# Replacing Interface Residues in a Nanobody Against a DUF6970 Protein

The target is a DUF6970 domain-containing protein from Bacteroidota, possibly a single domain of it. The site combines a short helical stretch, several loops and a few strand residues.

Target sequence: MKLIIGLLACSLALMSCSDIDPDAPDCIKHSIRGFRSTTACDEGANVKEYLFQNQLVYVFDPGTCGADMTSEVMDEGCETLGYLGGIAGNTIINGDSFSGADYQRTIWKN

Starting nanobody: QVQLQESGGGLVQAGGSLRLSCAVSGITVSLYYMYWYRQAPGKQRELVAIIPISGYPDYADSAKGRFTISRDNTKNTVYLQMDNLKPEDTAVYYCNALRKSTQYWGQGTQVTVSS

This is the structural model for those sequences.
Amino acid sequence: MKLIIGLLACSLALMSCSDIDPDAPDCIKHSIRGFRSTTACDEGANVKEYLFQNQLVYVFDPGTCGADMTSEVMDEGCETLGYLGGIAGNTIINGDSFSGADYQRTIWKN
Amino acid sequence: QVQLQESGGGLVQAGGSLRLSCAVSGITVSLYYMYWYRQAPGKQRELVAIIPISGYPDYADSAKGRFTISRDNTKNTVYLQMDNLKPEDTAVYYCNALRKSTQYWGQGTQVTVSS
Repeated sequence: MKLIIGLLACSLALMSCSDIDPDAPDCIKHSIRGFRSTTACDEGANVKEYLFQNQLVYVFDPGTCGADMTSEVMDEGCETLGYLGGIAGNTIINGDSFSGADYQRTIWKN
Repeated sequence: QVQLQESGGGLVQAGGSLRLSCAVSGITVSLYYMYWYRQAPGKQRELVAIIPISGYPDYADSAKGRFTISRDNTKNTVYLQMDNLKPEDTAVYYCNALRKSTQYWGQGTQVTVSS
């Protein structure tokens, strides 16, 4: 019986097995590479795609390793629309509450 | 060796102003989430102001409109400008730097606001 050794090789790709969804906009994928190396906590960070105000937006959640952190919200062109959370617990992006945004998919998580 | 050194505290009359500085060595402040906290005697430490790696500064309600956090990347220094000071602002003020679950703390600087 052949042992499936391919699993061991994949697990040596370690933390980089957290692949970025290839279908995300190129500028979002680039922004995620910077985000995970600088801002994102070691655990619990993610980038999620939402439908909001009839456009796709991307929420960069750094996780909870610090107090009252903020999540940057970008459009498909990587223009910043606003920041969620912080001390105030902000829920307003581009004039509307983000609580009504429709989750689509997770682009990246660690 | 990472060091965060607060300065600029002192005794000030109500309505006055102080500027706190947090001089940082061993890390680059523009790569860190930067915080000011304060702790008054007998109270829990509370968050006062945040300046993220990217985005806008944010403030506790008690500080909004009176305090301004800023960063000078060329001096590797973070500031807290405190205007219209009140006796309830009396506390030890701490600088904190956060990146990827790693935190560094300064030793604090005392601010005393007399009525």

All structures and changes in binding described here are computed, and none has been checked by experiment. Residues are numbered sequentially along each chain, not by an antibody scheme. Every replacement is in the nanobody, and each candidate is built from, and compared with, the best design so far.

## Leu98Thr and Arg99Ser

In CDR3, Leu98 rests against target Cys65, Gly66 and Met69, while Arg99 hydrogen-bonds to the backbone of target Ser37. Replacing both is predicted to be very harmful. No reliable complex emerges, and the loss could stem from either position.

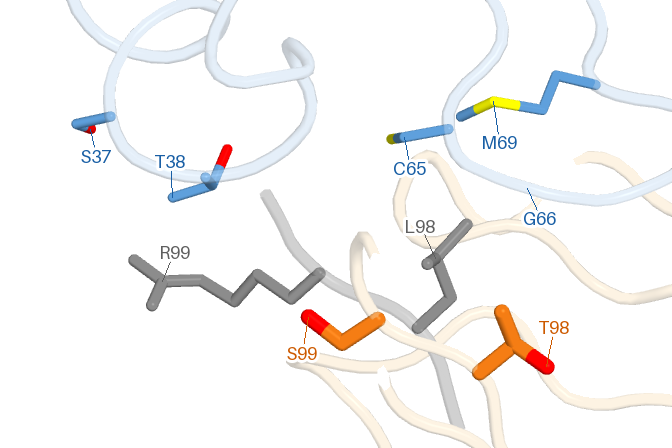
Leu98Thr and Arg99Ser near target Ser37, Cys65 and Met69, with old side chains gray, new ones orange and target residues blue. Each close-up shows one of several predicted models, with close polar atoms joined by dashes; a bond that most other predictions lack is treated as absent in the text.

## Tyr35His and Ile50Val

Tyr35 in CDR1 touches target Ala67 and hydrogen-bonds to its backbone, and Ile50 in CDR2 meets target Asp68 and Ile87. The candidate is predicted to bind far more weakly, and its placement is uncertain. Both new side chains are shorter and may fail to reach their partners.

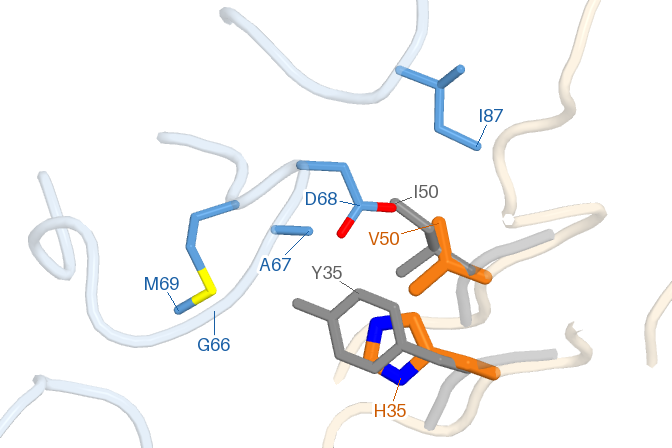
Tyr35His and Ile50Val near target Ala67, Asp68 and Ile87.

## Tyr33Trp and Asp58Glu

Tyr33 in CDR1 lies against target Met69. Asp58 in CDR2 touches target Ile87 and hydrogen-bonds to its backbone. The predicted effect is strongly positive, and both replacements are carried forward.

Trp33 reaches target Thr39 and Thr70 as well as Met69, while Glu58 keeps the old contacts and adds target Gly86. The larger indole ring plausibly buries more surface, although this candidate cannot divide the credit.

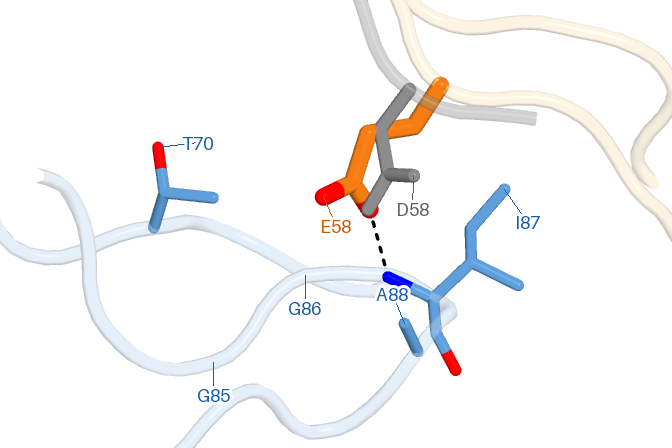
Asp58Glu near target Gly86, Ile87 and Ala88.

## Thr28Ile and Leu98Arg

Thr28 in CDR1 has no lasting contact, whereas Leu98 sits against target Cys65, Gly66 and Met69. Predicted binding is far weaker, with no dependable binding geometry. Placing a charge against a largely nonpolar patch is the likelier cause.

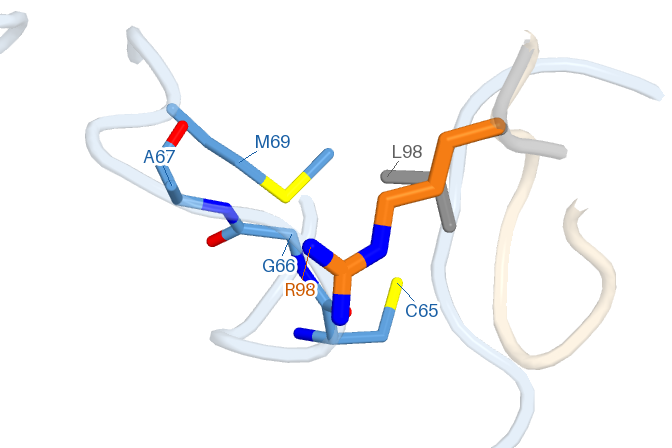
Leu98Arg, overlaid on the earlier design's pose, near target Cys65, Gly66 and Met69.

## Leu98Arg and Ser101Asn

Leu98 covers that same patch, and Ser101 in CDR3 touches target Asp42 and hydrogen-bonds to its backbone. The pair is predicted to be very harmful. The complex is too uncertain to show contacts, but Arg98, shared with the previous candidate, is the suspect.

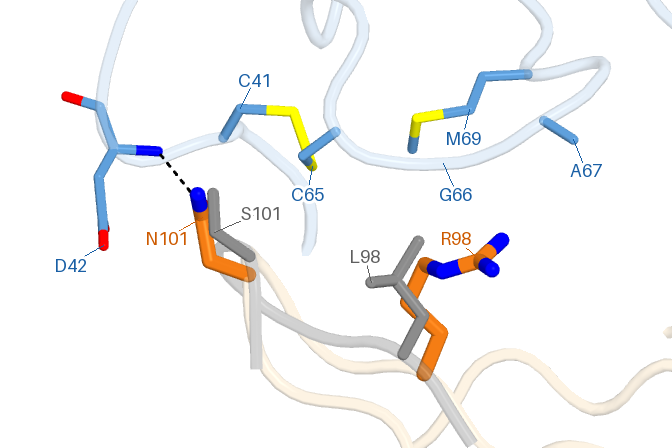
Leu98Arg and Ser101Asn near target Asp42, Cys65 and Met69.

## Tyr59Val

Tyr59 in CDR2 only grazes target Ile87. With valine here, the nanobody is predicted to bind more tightly and becomes the best design so far. Val59 makes equally faint contact, so the contacts do not explain the gain.

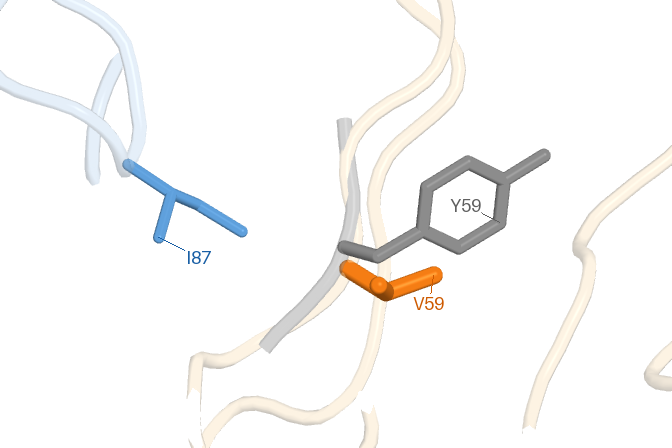
Tyr59Val near target Ile87.

## Leu98Arg and Ser101Asn with Val59 present

Leu98 now contacts target Cys65 and Met69, and Ser101 still bonds to target Asp42. The predicted effect of the pair is negative, so it is not kept.

Arg98 touches target Cys65 and Gly66 and hydrogen-bonds to the Cys65 backbone, but leaves Met69. Asn101 retains target Asp42 and adds Cys65. The new hydrogen bond apparently does not repay the lost hydrophobic contact.

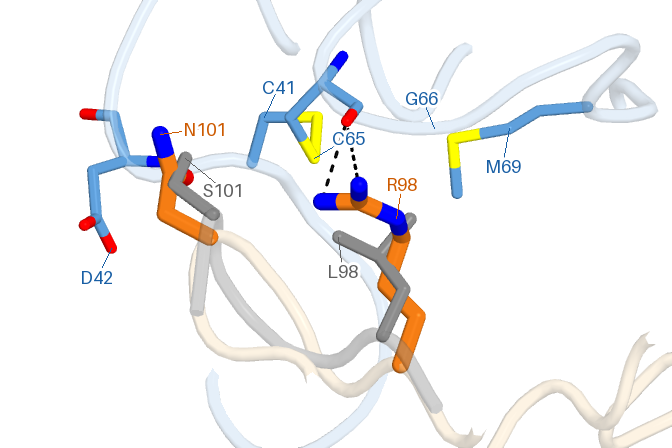
Leu98Arg and Ser101Asn near target Asp42, Cys65, Gly66 and Met69.

## Ser101Asn

Ser101, bonded to the backbone of target Asp42, is now replaced alone. The change is predicted to be harmless but offers no gain and is not adopted. Asn101 preserves the bond, suggesting that either small polar residue serves and that Arg98 caused the pair's loss.

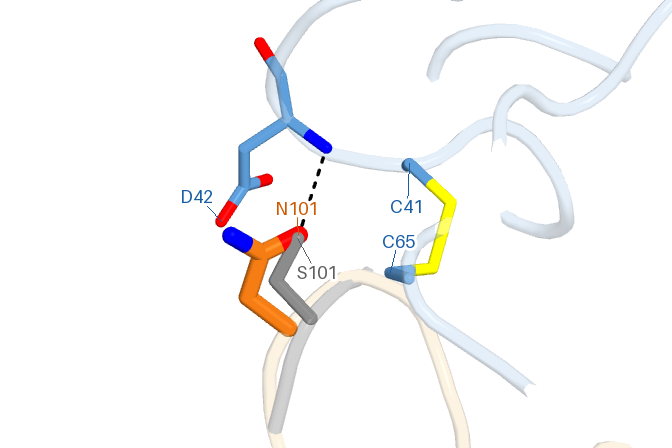
Ser101Asn near target Cys41, Asp42 and Cys65.

## Leu98Arg and Thr102Val

Leu98 meets target Cys65 and Met69, while Thr102 in CDR3 has no stable partner. This candidate is predicted to bind far more weakly. Val102 gains no lasting contact and Arg98 again loses target Met69, which points to position 98.

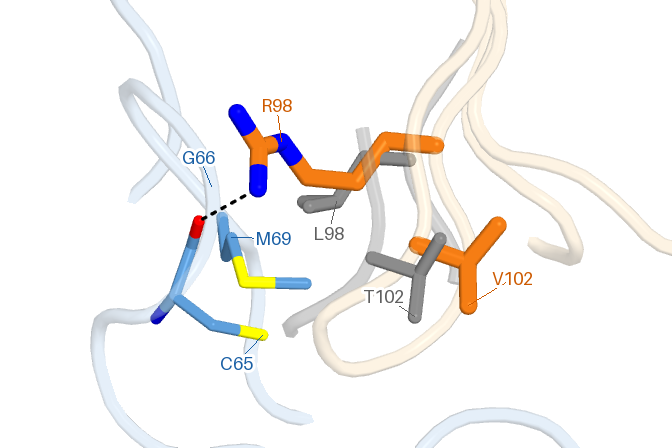
Leu98Arg and Thr102Val, with target Cys65, Gly66 and Met69.

## Leu98Arg

Only Leu98, lying against target Cys65 and Met69, changes here. The predicted effect is strongly negative, so arginine alone suffices for the loss. It again bonds to the target Cys65 backbone and gives up Met69. Leucine's compact hydrocarbon probably suits these sulfur-containing residues better than a long, charged chain that is costly to remove from water.

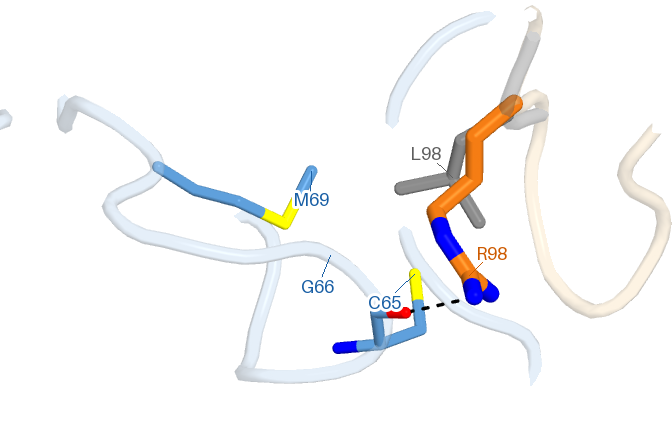
Leu98Arg near target Cys65, Gly66 and Met69.

## Ser54Asn

Ser54 in CDR2 hydrogen-bonds to target Glu72 and Tyr83. Predicted binding is about the same with asparagine, and serine stays. Asn54 merely brushes these residues and target Thr39 and Thr70, while nanobody Ser101 loses its hold on target Asp42. The lost bonds may be worth little because water can replace them.

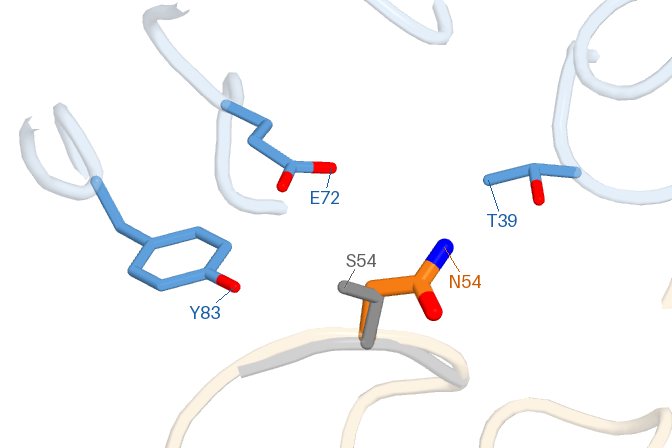
Ser54Asn near target Thr39, Glu72 and Tyr83.

## Ser101Lys

Ser101 touches target Asp42 and bonds to its backbone. Lysine is predicted to be harmful. Despite its opposite charge, Lys101 hardly contacts that aspartate. A long, charged chain may fit poorly here, since losing the serine's contacts was tolerated in the previous candidate.

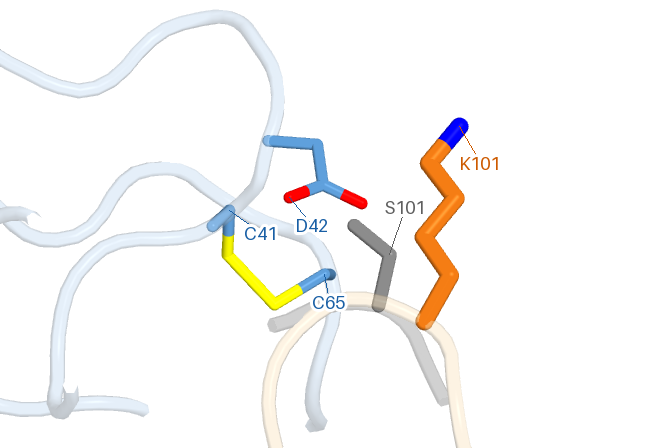
Ser101Lys near target Cys41, Asp42 and Cys65.

## Ser54Asn and Ser101Asn

Ser54 bonds to target Glu72 and Tyr83, and Ser101 to target Asp42. Together the replacements are predicted to be neutral, and neither is kept. Each behaves as it does alone: Asn54 skims the surface and Asn101 holds the backbone bond.

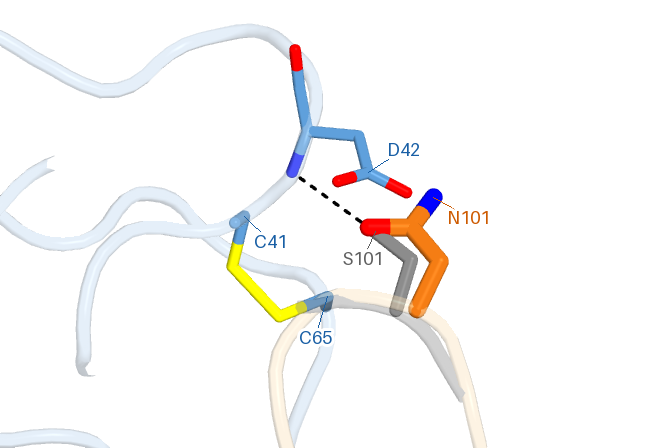
Ser101Asn near target Cys41, Asp42 and Cys65.

## Pro57Ile

Pro57 in CDR2 makes no persistent contact. Isoleucine is predicted to be harmless, without a gain, so proline remains. Ile57 finds no partner either. Elsewhere, nanobody Trp33 gains contacts with target Thr39 and Pro62, while nanobody Ser54, Arg99 and Ser101 lose hydrogen bonds, shifts that may cancel.

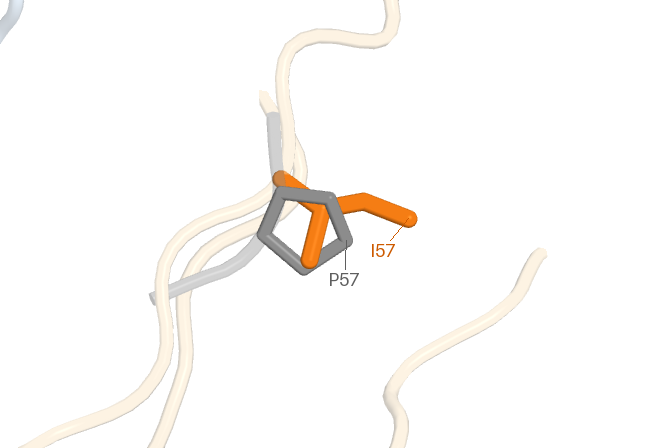
Pro57Ile, with no target residue near enough to draw.

## Glu58Phe and Leu98His

Glu58 lies against target Gly86 and Ile87 and hydrogen-bonds to the target backbone at Ile87 and Ala88. Leu98 touches target Cys65 and Met69. The candidate is predicted to bind far more weakly and cannot be placed reliably. Phenylalanine has no group to make those bonds and histidine is more polar than leucine, so either could be responsible.

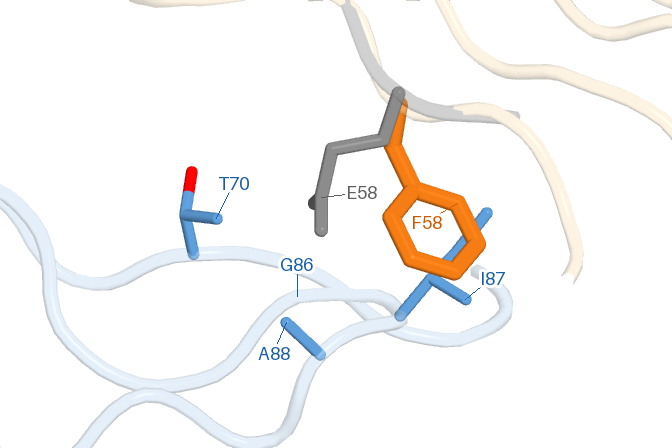
Glu58Phe, overlaid on the earlier design's pose, near target Gly86, Ile87 and Ala88.

## Lys100Met

Lys100 in CDR3 forms a salt bridge with target Asp42 and hydrogen-bonds to the target backbone at Arg36 and Ala40. Methionine is predicted to be very harmful, leaving no trustworthy complex. It offers similar length without the ammonium group, which suggests that the charge and hydrogen bonds anchor this loop.

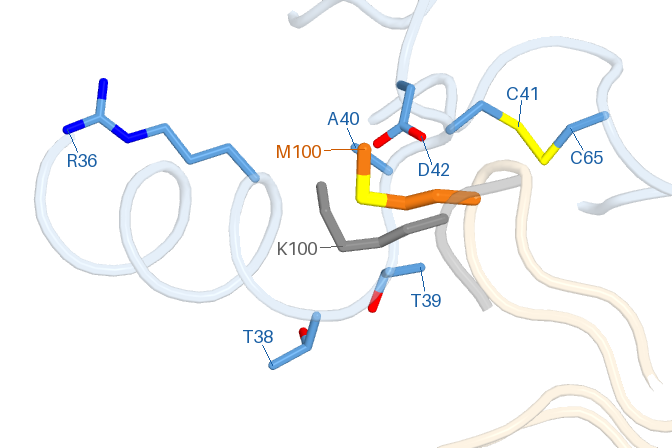
Lys100Met, overlaid on the earlier design's pose, near target Arg36, Ala40 and Asp42.

## Ile50Val

Ile50 contacts target Asp68 and Ile87. Shortening it leaves predicted binding essentially unchanged, and isoleucine is retained. Val50 keeps only target Ile87, which appears sufficient. This implicates Tyr35His in the earlier paired loss, although the surrounding design has since changed.

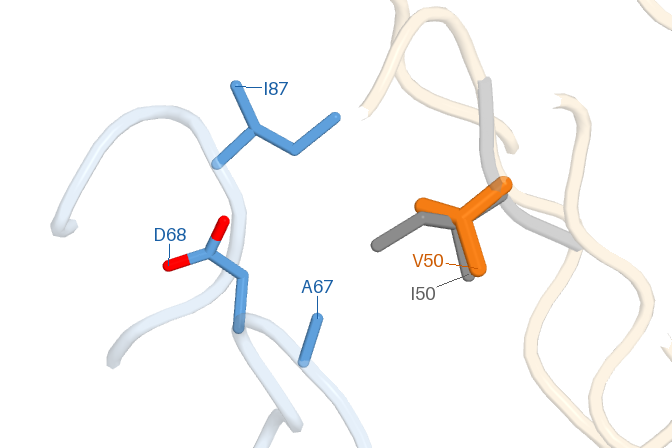
Ile50Val near target Ala67, Asp68 and Ile87.

## Glu58Asp and Val59Tyr

Glu58 bonds to the target backbone at Ile87 and Ala88, and Val59 grazes target Ile87. Restoring both starting residues has a neutral predicted effect, so the best design so far stands. Asp58 makes the same backbone bonds, and Tyr59 remains peripheral.

This candidate differs from the starting nanobody only by Tyr33Trp, so the tryptophan probably supplies most of the overall gain. The earlier benefit of Val59 may depend on its neighbors.

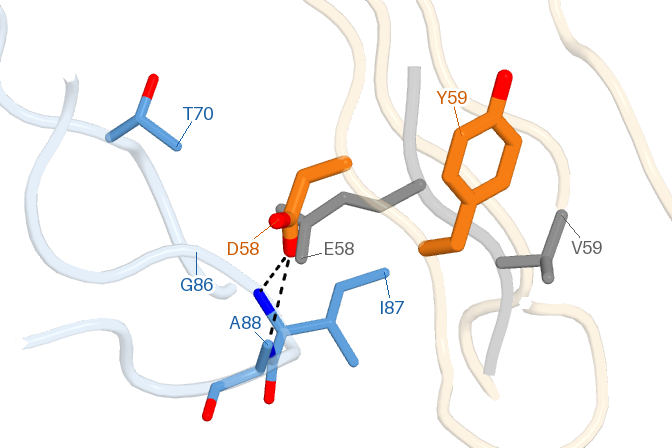
Glu58Asp and Val59Tyr near target Gly86, Ile87 and Ala88.

## The final design

The best design overall carries Tyr33Trp, Asp58Glu and Tyr59Val. It is predicted to bind far more tightly than the starting nanobody, through a confidently modelled interface.

Final sequence: QVQLQESGGGLVQAGGSLRLSCAVSGITVSLYWMYWYRQAPGKQRELVAIIPISGYPEVADSAKGRFTISRDNTKNTVYLQMDNLKPEDTAVYYCNALRKSTQYWGQGTQVTVSS

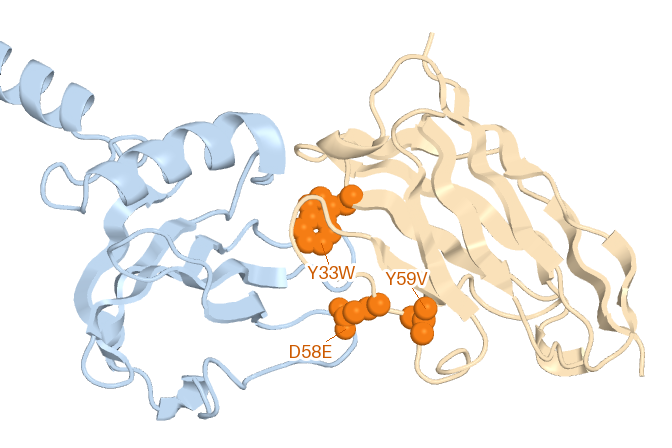
The final complex, with the target pale blue, the nanobody pale orange and the changed side chains as orange spheres.

## What this target wants from a binder

The predictions favor a nanobody with tryptophan at 33 and leucine at 98, both against target Met69, and lysine at 100 to engage target Asp42 and the nearby backbone. They also favor an acidic residue at 58, facing the target backbone at Ile87 and Ala88, and probably tyrosine at 35, bonding to target Ala67.

Other nanobody positions allow some choice: isoleucine or valine at 50, and serine or asparagine at 54 and 101. Arg99 is never replaced alone, so its importance remains open.

The predictions argue against arginine at 98, methionine at 100 and lysine at 101. Threonine or histidine at 98, serine at 99, histidine at 35 and phenylalanine at 58 are also suspect, though each appears only alongside another replacement.